Editing a minibinder against an Hpt domain-containing protein

The target was an Hpt domain-containing protein from a Gammaproteobacteria bacterium.

Target sequence: MTEFSGGDDPILRELLPGYLARREEELKMLDEALKNKDFSTLRTIGHNLFGSGGAYGLIRVSELGRQLEVAAQQADSEEIQSTIQQMREFLSNLSI

Starting binder sequence: MTPVEKLLAFAREAYPEFLEELKGESGPQREVLADNAEDMIEIVEMGVALGSSLEHVRRLLSGFESEDNEFYVIVRRKASQ

This is the structural model for those sequences.
Amino acid sequence: MTEFSGGDDPILRELLPGYLARREEELKMLDEALKNKDFSTLRTIGHNLFGSGGAYGLIRVSELGRQLEVAAQQADSEEIQSTIQQMREFLSNLSI
Amino acid sequence: MTPVEKLLAFAREAYPEFLEELKGESGPQREVLADNAEDMIEIVEMGVALGSSLEHVRRLLSGFESEDNEFYVIVRRKASQ
Repeated sequence: MTEFSGGDDPILRELLPGYLARREEELKMLDEALKNKDFSTLRTIGHNLFGSGGAYGLIRVSELGRQLEVAAQQADSEEIQSTIQQMREFLSNLSI
Repeated sequence: MTPVEKLLAFAREAYPEFLEELKGESGPQREVLADNAEDMIEIVEMGVALGSSLEHVRRLLSGFESEDNEFYVIVRRKASQ
């Protein structure tokens, strides 16, 4: 079960469904970037997830974003794959 | 204009300038950066729609705060002028 610290904010409440839908779509982009060893794109996605996850109060998204950014900076494909899978599981369990 | 409306105007003015700066990036990188900038604009737009204070909107945008977030840097620069 995932914690929602931003769920009471009226701005975030209105925008959250769209944000989550775009994160679901982004999983394909993460998979493709890793397949192509596009660590620059993976790093940027990770950095953006850290920031936007924090803004939406989705602490797990922010944590996984930082994890992805660090792994991409190190070109650690195994850790990147693990991080993508953790994000996929998180989003699949989040049904709001 | 309210302070949040001024921020929205700055952000909308900055966005096409930001897109021009993305010309040197790969297709995937451009898509990611543009999507992130659009998320920021949506927050400000909703702030205007809901009559939110500038402090409230800035607090939400602080998650995007980074010297590596090119759109945030551009908007911050324009807002400080």

Nothing was measured at the bench: all structures and binding effects described here were computed.

1. The first candidate combined D35E and M46D, and computed binding fell sharply. Binder M46 had rested against target I11, E14 and L15, whereas aspartate kept only L15 and put a negative charge beside E14. Binder D35 had no stable partner, and the longer glutamate approached another acid, target E26. Charge repulsion and lost packing probably both contributed. The starting design remained the current lead.

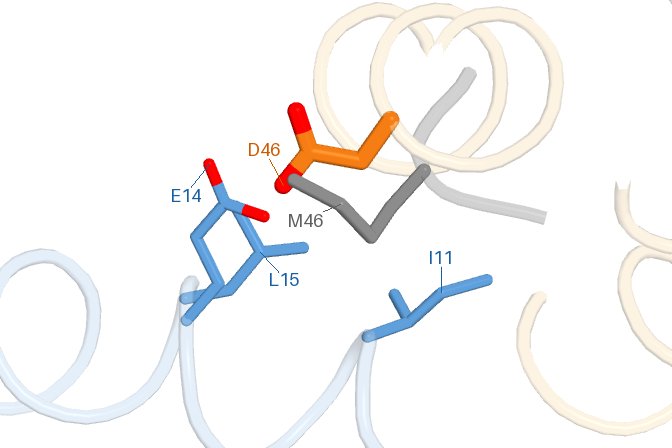
M46D is shown with the old side chain in gray, the new one in orange, and target I11, E14 and L15 in blue. Each close-up shows one of several predicted models, with close polar atoms joined by dashes; the discussion ignores those that don't recur across predictions.

2. S52V, in a binder loop, was predicted to be tolerated, with little change in binding. Serine had only grazed target I11, while valine settled against it. The extra nonpolar contact brought no evident benefit, and the edit was not kept.

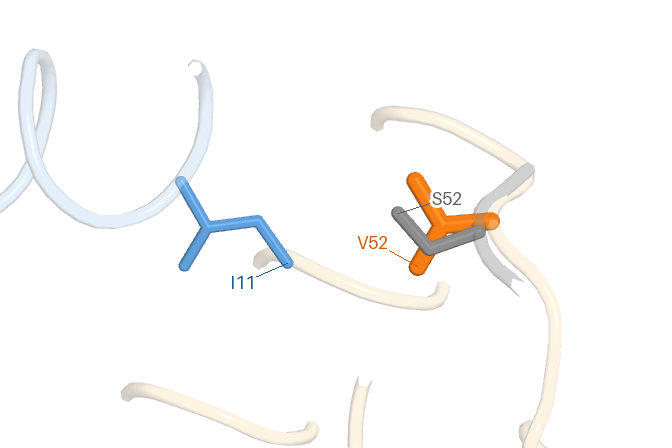
Binder edit S52V beside target I11.

3. Together, G47I and F64S were predicted to be severely damaging. Binder G47 had lain at the edge of target I11, and binder F64 against target S52. This candidate could not be placed reliably on the target, so its contacts were unknown. Crowding where glycine had been, or loss of the aromatic ring, might have been responsible. Both edits were dropped.

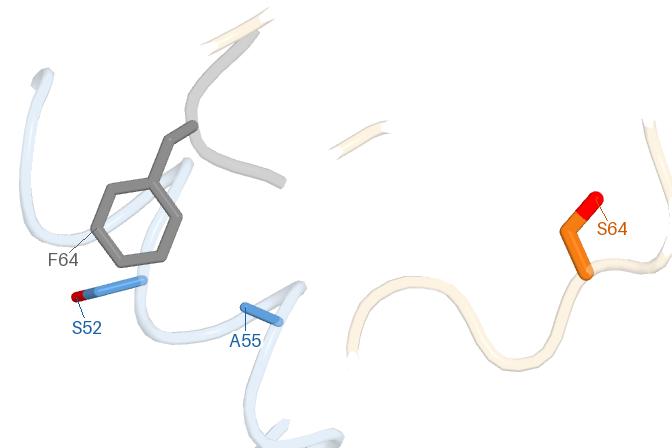
F64S near target S52 and A55, with the candidate overlaid on the earlier design's pose.

4. E42Q left computed binding essentially unchanged. At this site in the binder's second helix, glutamine preserved the contact with target L15 and replaced a salt bridge to target R22 with a hydrogen bond. A neutral polar partner apparently sufficed, but the current lead kept E42.

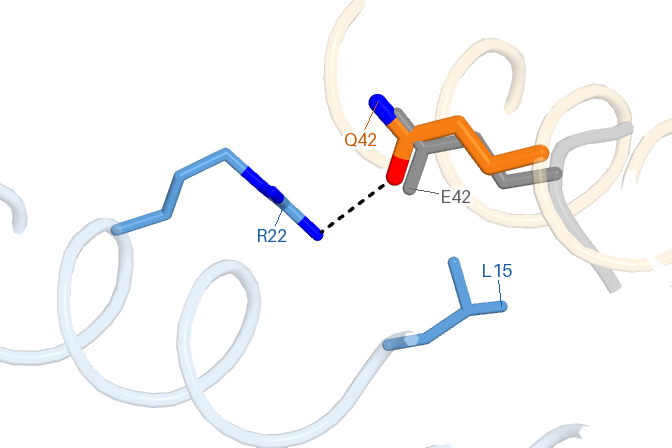
E42Q with target L15 and R22.

5. The candidate carrying L50Q and G63P was predicted to bind more tightly. Like the leucine before it, binder Q50 lay against target P10 and I11, but it added a hydrogen bond to the P10 backbone. In the binder's third helix, G63 had only brushed the target, whereas proline nestled against target G51 and A55, small residues that leave room for a ring. Neither edit could be credited alone, and both entered the current lead.

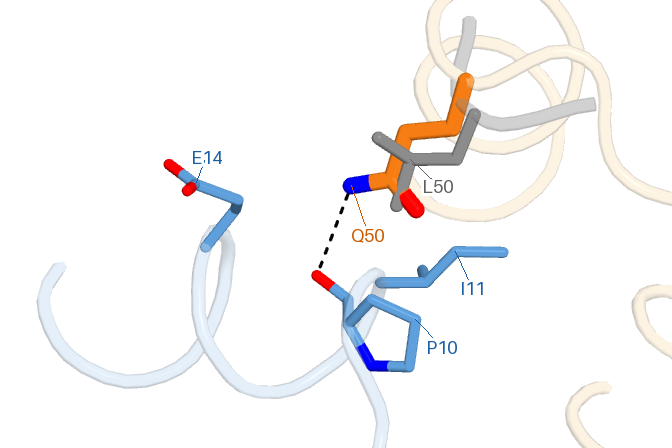
L50Q with target P10, I11 and E14.

6. L60G was predicted to impair binding greatly. From the binder's third helix, leucine had reached target D9, I11 and L12, and glycine held none of them. Elsewhere, binder D39 lost a salt bridge to target R23, and binder F64 parted from target S52. The leucine, which seemed to help seat the wider interface, was retained.

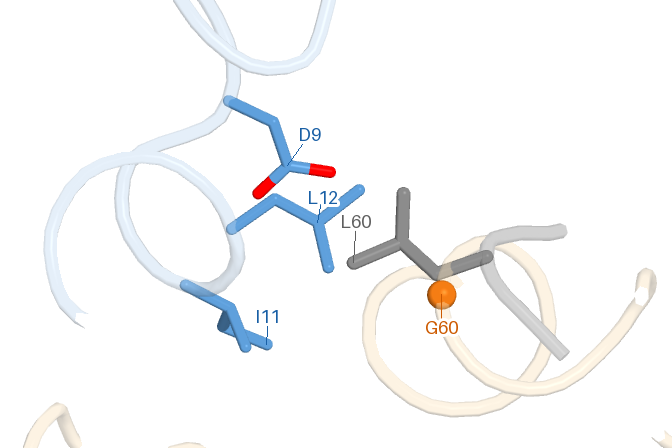
L60G with target D9, I11 and L12.

7. With V32Q and Q50M, computed binding went down. In the binder's second helix, V32 had touched target M29, T44 and I45; glutamine kept I45 and hydrogen-bonded to target E26. Binder M50 lay along target P10, I11 and E14 without the backbone hydrogen bond, and binder H56 lost contact with P10 and I11. The new contacts apparently did not repay the losses, though either edit could have been responsible. Neither was kept.

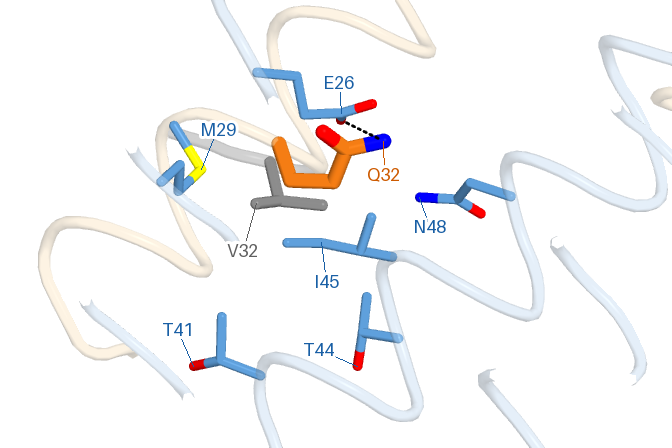
V32Q among target E26, M29, T41, T44, I45 and N48.

8. E67A was predicted to be advantageous. The glutamate, in the binder's third helix, had made no lasting contact. Alanine touched target F50, and its backbone hydrogen-bonded to target H47. Binder D39 also gained contacts with target Y19 and Y56, including a hydrogen bond from its own backbone to Y56, although binder P63 left target G51. The smaller, uncharged side chain may have let the binder settle into a better fit. This candidate became the current lead.

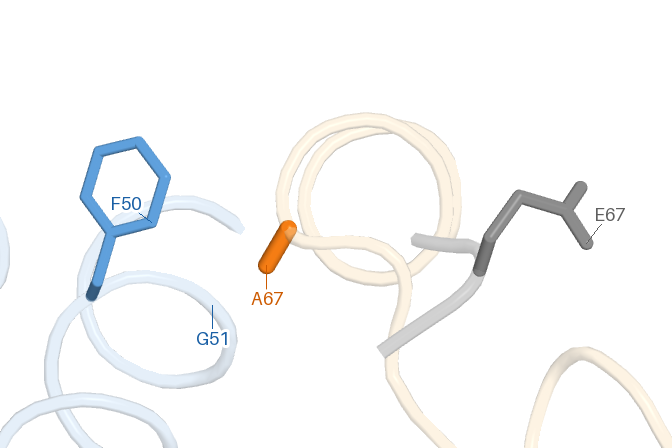
E67A near target F50 and G51, with the old binder overlaid on the new pose.

9. Pairing Q50N with F64Y gave a candidate predicted to bind far more weakly. Binder Q50 had been hydrogen-bonding to the backbone of target P10 and I11, but asparagine, one carbon shorter, scarcely reached I11. Binder Y64 kept target S52 and A55 but lost G51, and binder D39 lost its contacts with target Y19 and Y56. Insufficient reach at position 50 was one plausible cause. The current lead stood.

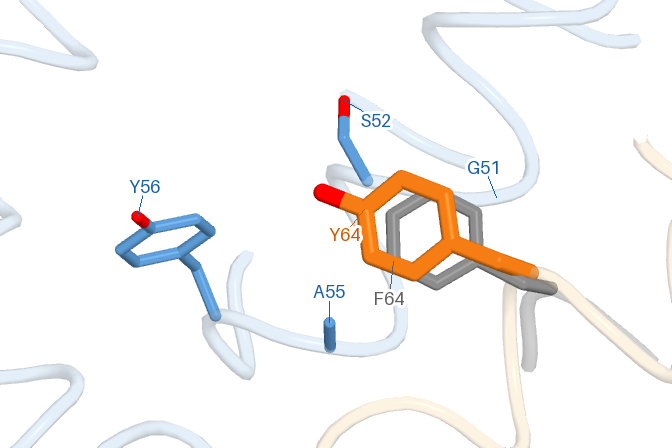
F64Y with target G51, S52, A55 and Y56.

10. Q29I and V32A, both in the binder's second helix, were predicted to improve binding. Position 29 exchanged its hydrogen bond and packing with target T44 for contacts with target S40 and T41. Binder A32 gave up target M29 and T44, but kept I45 and the hydrogen bond from its backbone to target N48. Binder P28 now met target T41, and binder N36 hydrogen-bonded to the N48 backbone, suggesting that the helix had reseated favorably. The edits joined the current lead as a pair.

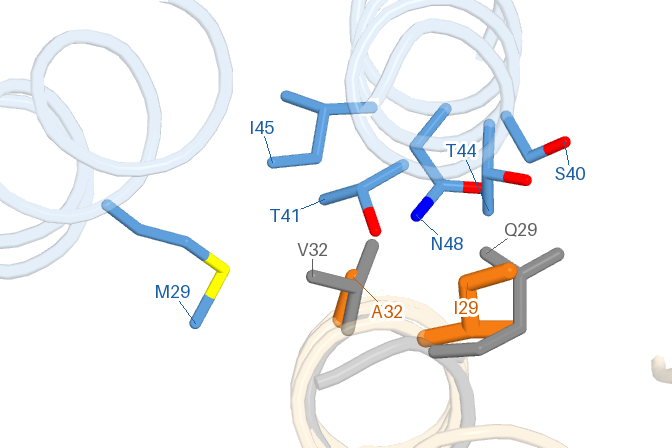
Q29I and V32A with target M29, S40, T41, T44, I45 and N48.

11. After I43V and L60K, computed binding dropped steeply. Binder I43 had spanned target L15 and Y56, but valine reached only L15. Binder K60 formed a salt bridge with target D9 and still touched L12, yet lost I11. Binder A32 and H56 also lost packing against target I45 and D9, respectively. A charge pair seemed a poor substitute for hydrophobic coverage, and both edits were discarded.

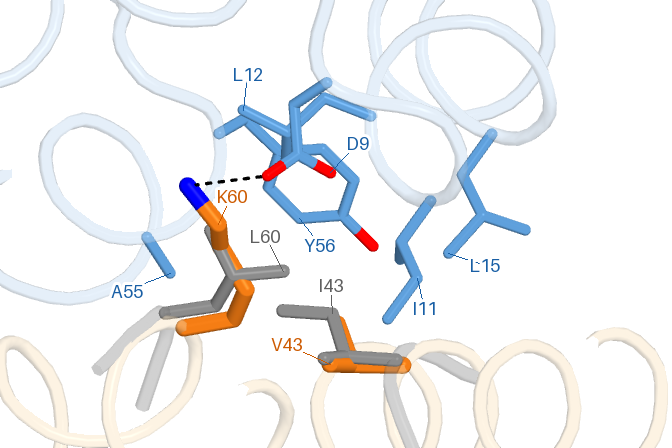
I43V and L60K with target D9, I11, L12, L15, A55 and Y56.

12. P63I was predicted to be highly damaging. Proline had sat against target G54 and A55, while isoleucine touched only A55. That small difference hardly explained so large an effect, although proline's compact shape or its constraint on the backbone may have mattered. The binder kept P63.

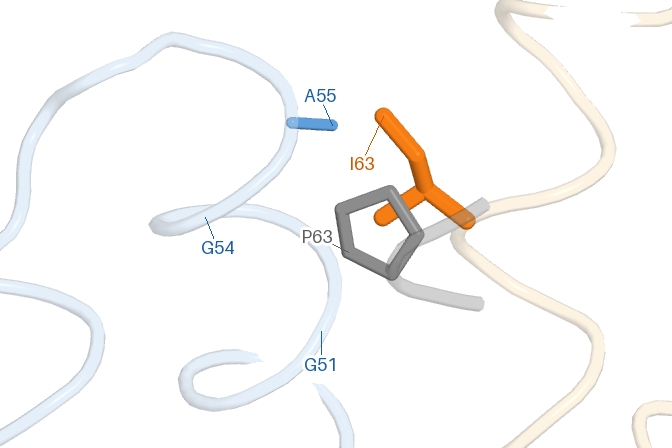
P63I with target G51, G54 and A55.

13. N36L with F64I was predicted to impair binding severely. Binder L36 still touched target N48 and added target S52, but could not supply asparagine's hydrogen bond to the N48 backbone. Binder I64 met target G51, S52 and A55, as phenylalanine had, and binder I29 gained target T44. The cost may have come from the missing hydrogen bond, the loss of a flat ring, or both. Neither edit was carried forward.

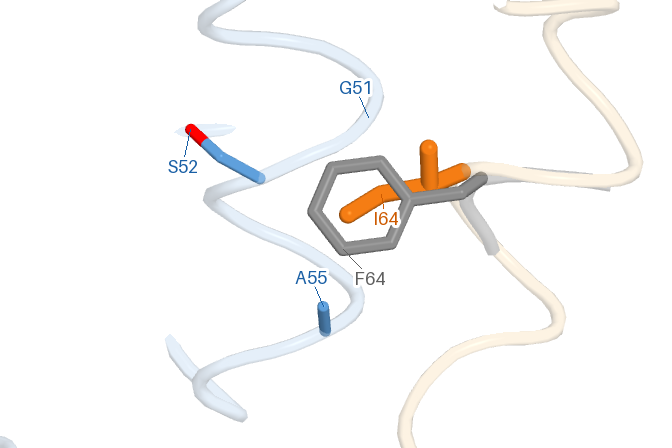
F64I with target G51, S52 and A55.

14. On its own, F64Y was predicted to be tolerated, leaving binding about level. Either ring lay against target G51, S52 and A55. This pointed toward Q50N as the main liability in candidate 9, although the current lead had changed in between. Binder F64 stayed.

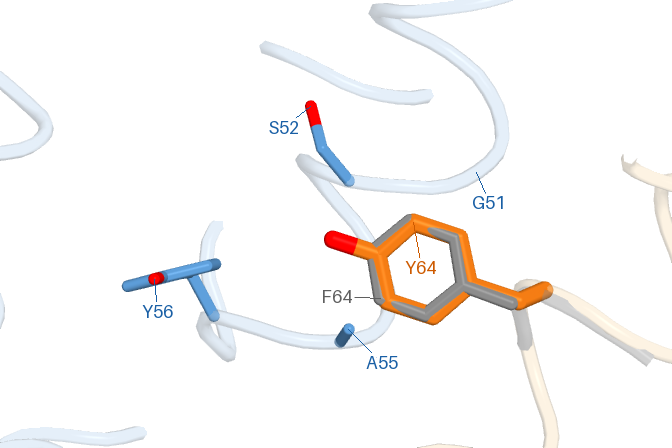
F64Y beside target G51, S52, A55 and Y56.

15. Binder edits A32N and S52L sent computed binding far down. Binder N32 kept target I45 and hydrogen-bonded to target E26 and N48, while binder I29 gained target T44. In the loop, binder L52 pressed against target I11, but binder Q50 lost its packing against target P10 and its hydrogen bonds to the target backbone. Leucine may have displaced Q50, or a larger polar residue may have suited position 32 poorly, as in candidate 7. Both edits were set aside.

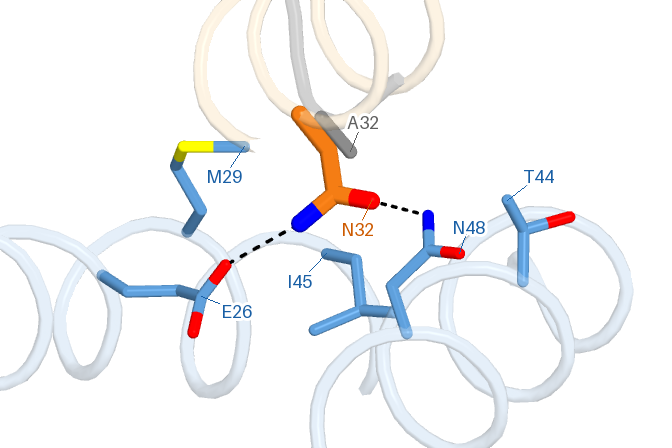
A32N among target E26, M29, T44, I45 and N48.

16. E42D with Q50L made no appreciable difference to computed binding. Binder D42 preserved both the contact with target L15 and the salt bridge to target R22. Binder L50 covered target P10 and I11 without glutamine's hydrogen bonds. Those bonds therefore seemed dispensable when packing remained, hinting that G63P had mattered more in candidate 5. The current lead was unchanged.

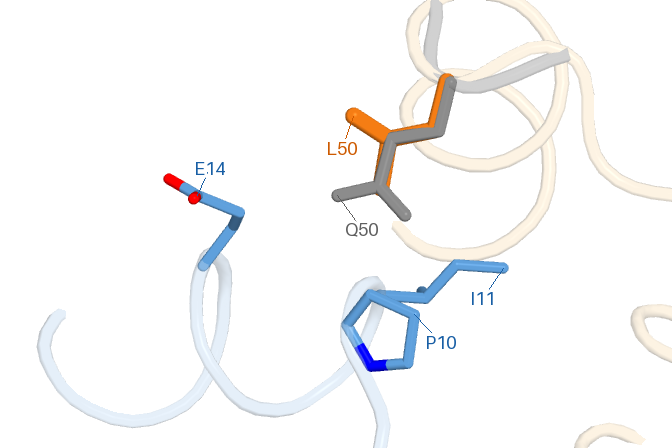
Q50L with target P10, I11 and E14.

The best design overall was candidate 10, which carried Q29I, V32A, L50Q, G63P and E67A. Its interface was modelled with confidence, and it was predicted to bind far more tightly than the starting design.

Final binder sequence: MTPVEKLLAFAREAYPEFLEELKGESGPIREALADNAEDMIEIVEMGVAQGSSLEHVRRLLSPFESADNEFYVIVRRKASQ

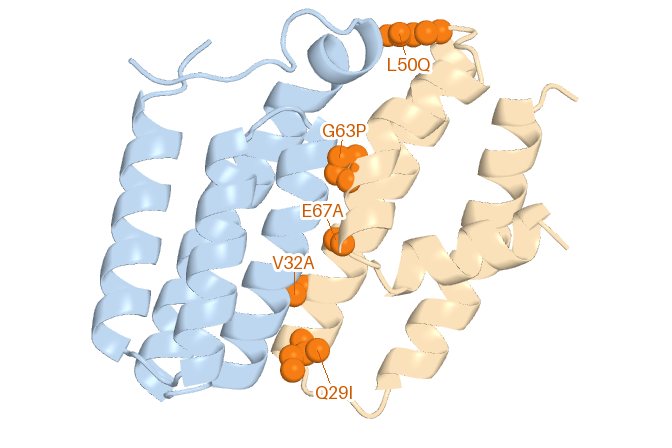
The whole final complex, with the target in pale blue, the binder in pale orange, and side chains that differ from the start as orange spheres.

Against this target, the predictions favored hydrophobic coverage of target I11, L12 and L15 by binder I43, M46 and L60, with the clearest evidence for L60. Binder position 50 appeared to need enough reach to pack against target P10 and I11, which glutamine or leucine provided. Along target F50 to A55, the favored binder residues were proline at 63, phenylalanine or tyrosine at 64, and alanine at 67. Binder I29 and A32 were favored together against target S40, T41 and I45.

Polar contacts completed the modelled interface. Binder N36 hydrogen-bonded to target N48, binder D35 and D39 paired with target R22 and R23, and binder position 42 accepted glutamate, glutamine or aspartate. The predictions argued most directly against glycine at binder position 60 and isoleucine at 63. Less certainly, because the edits came in pairs, they disfavored new acids near target E14 or E26, larger polar residues at binder position 32, asparagine at 50, and nonaromatic residues at 64.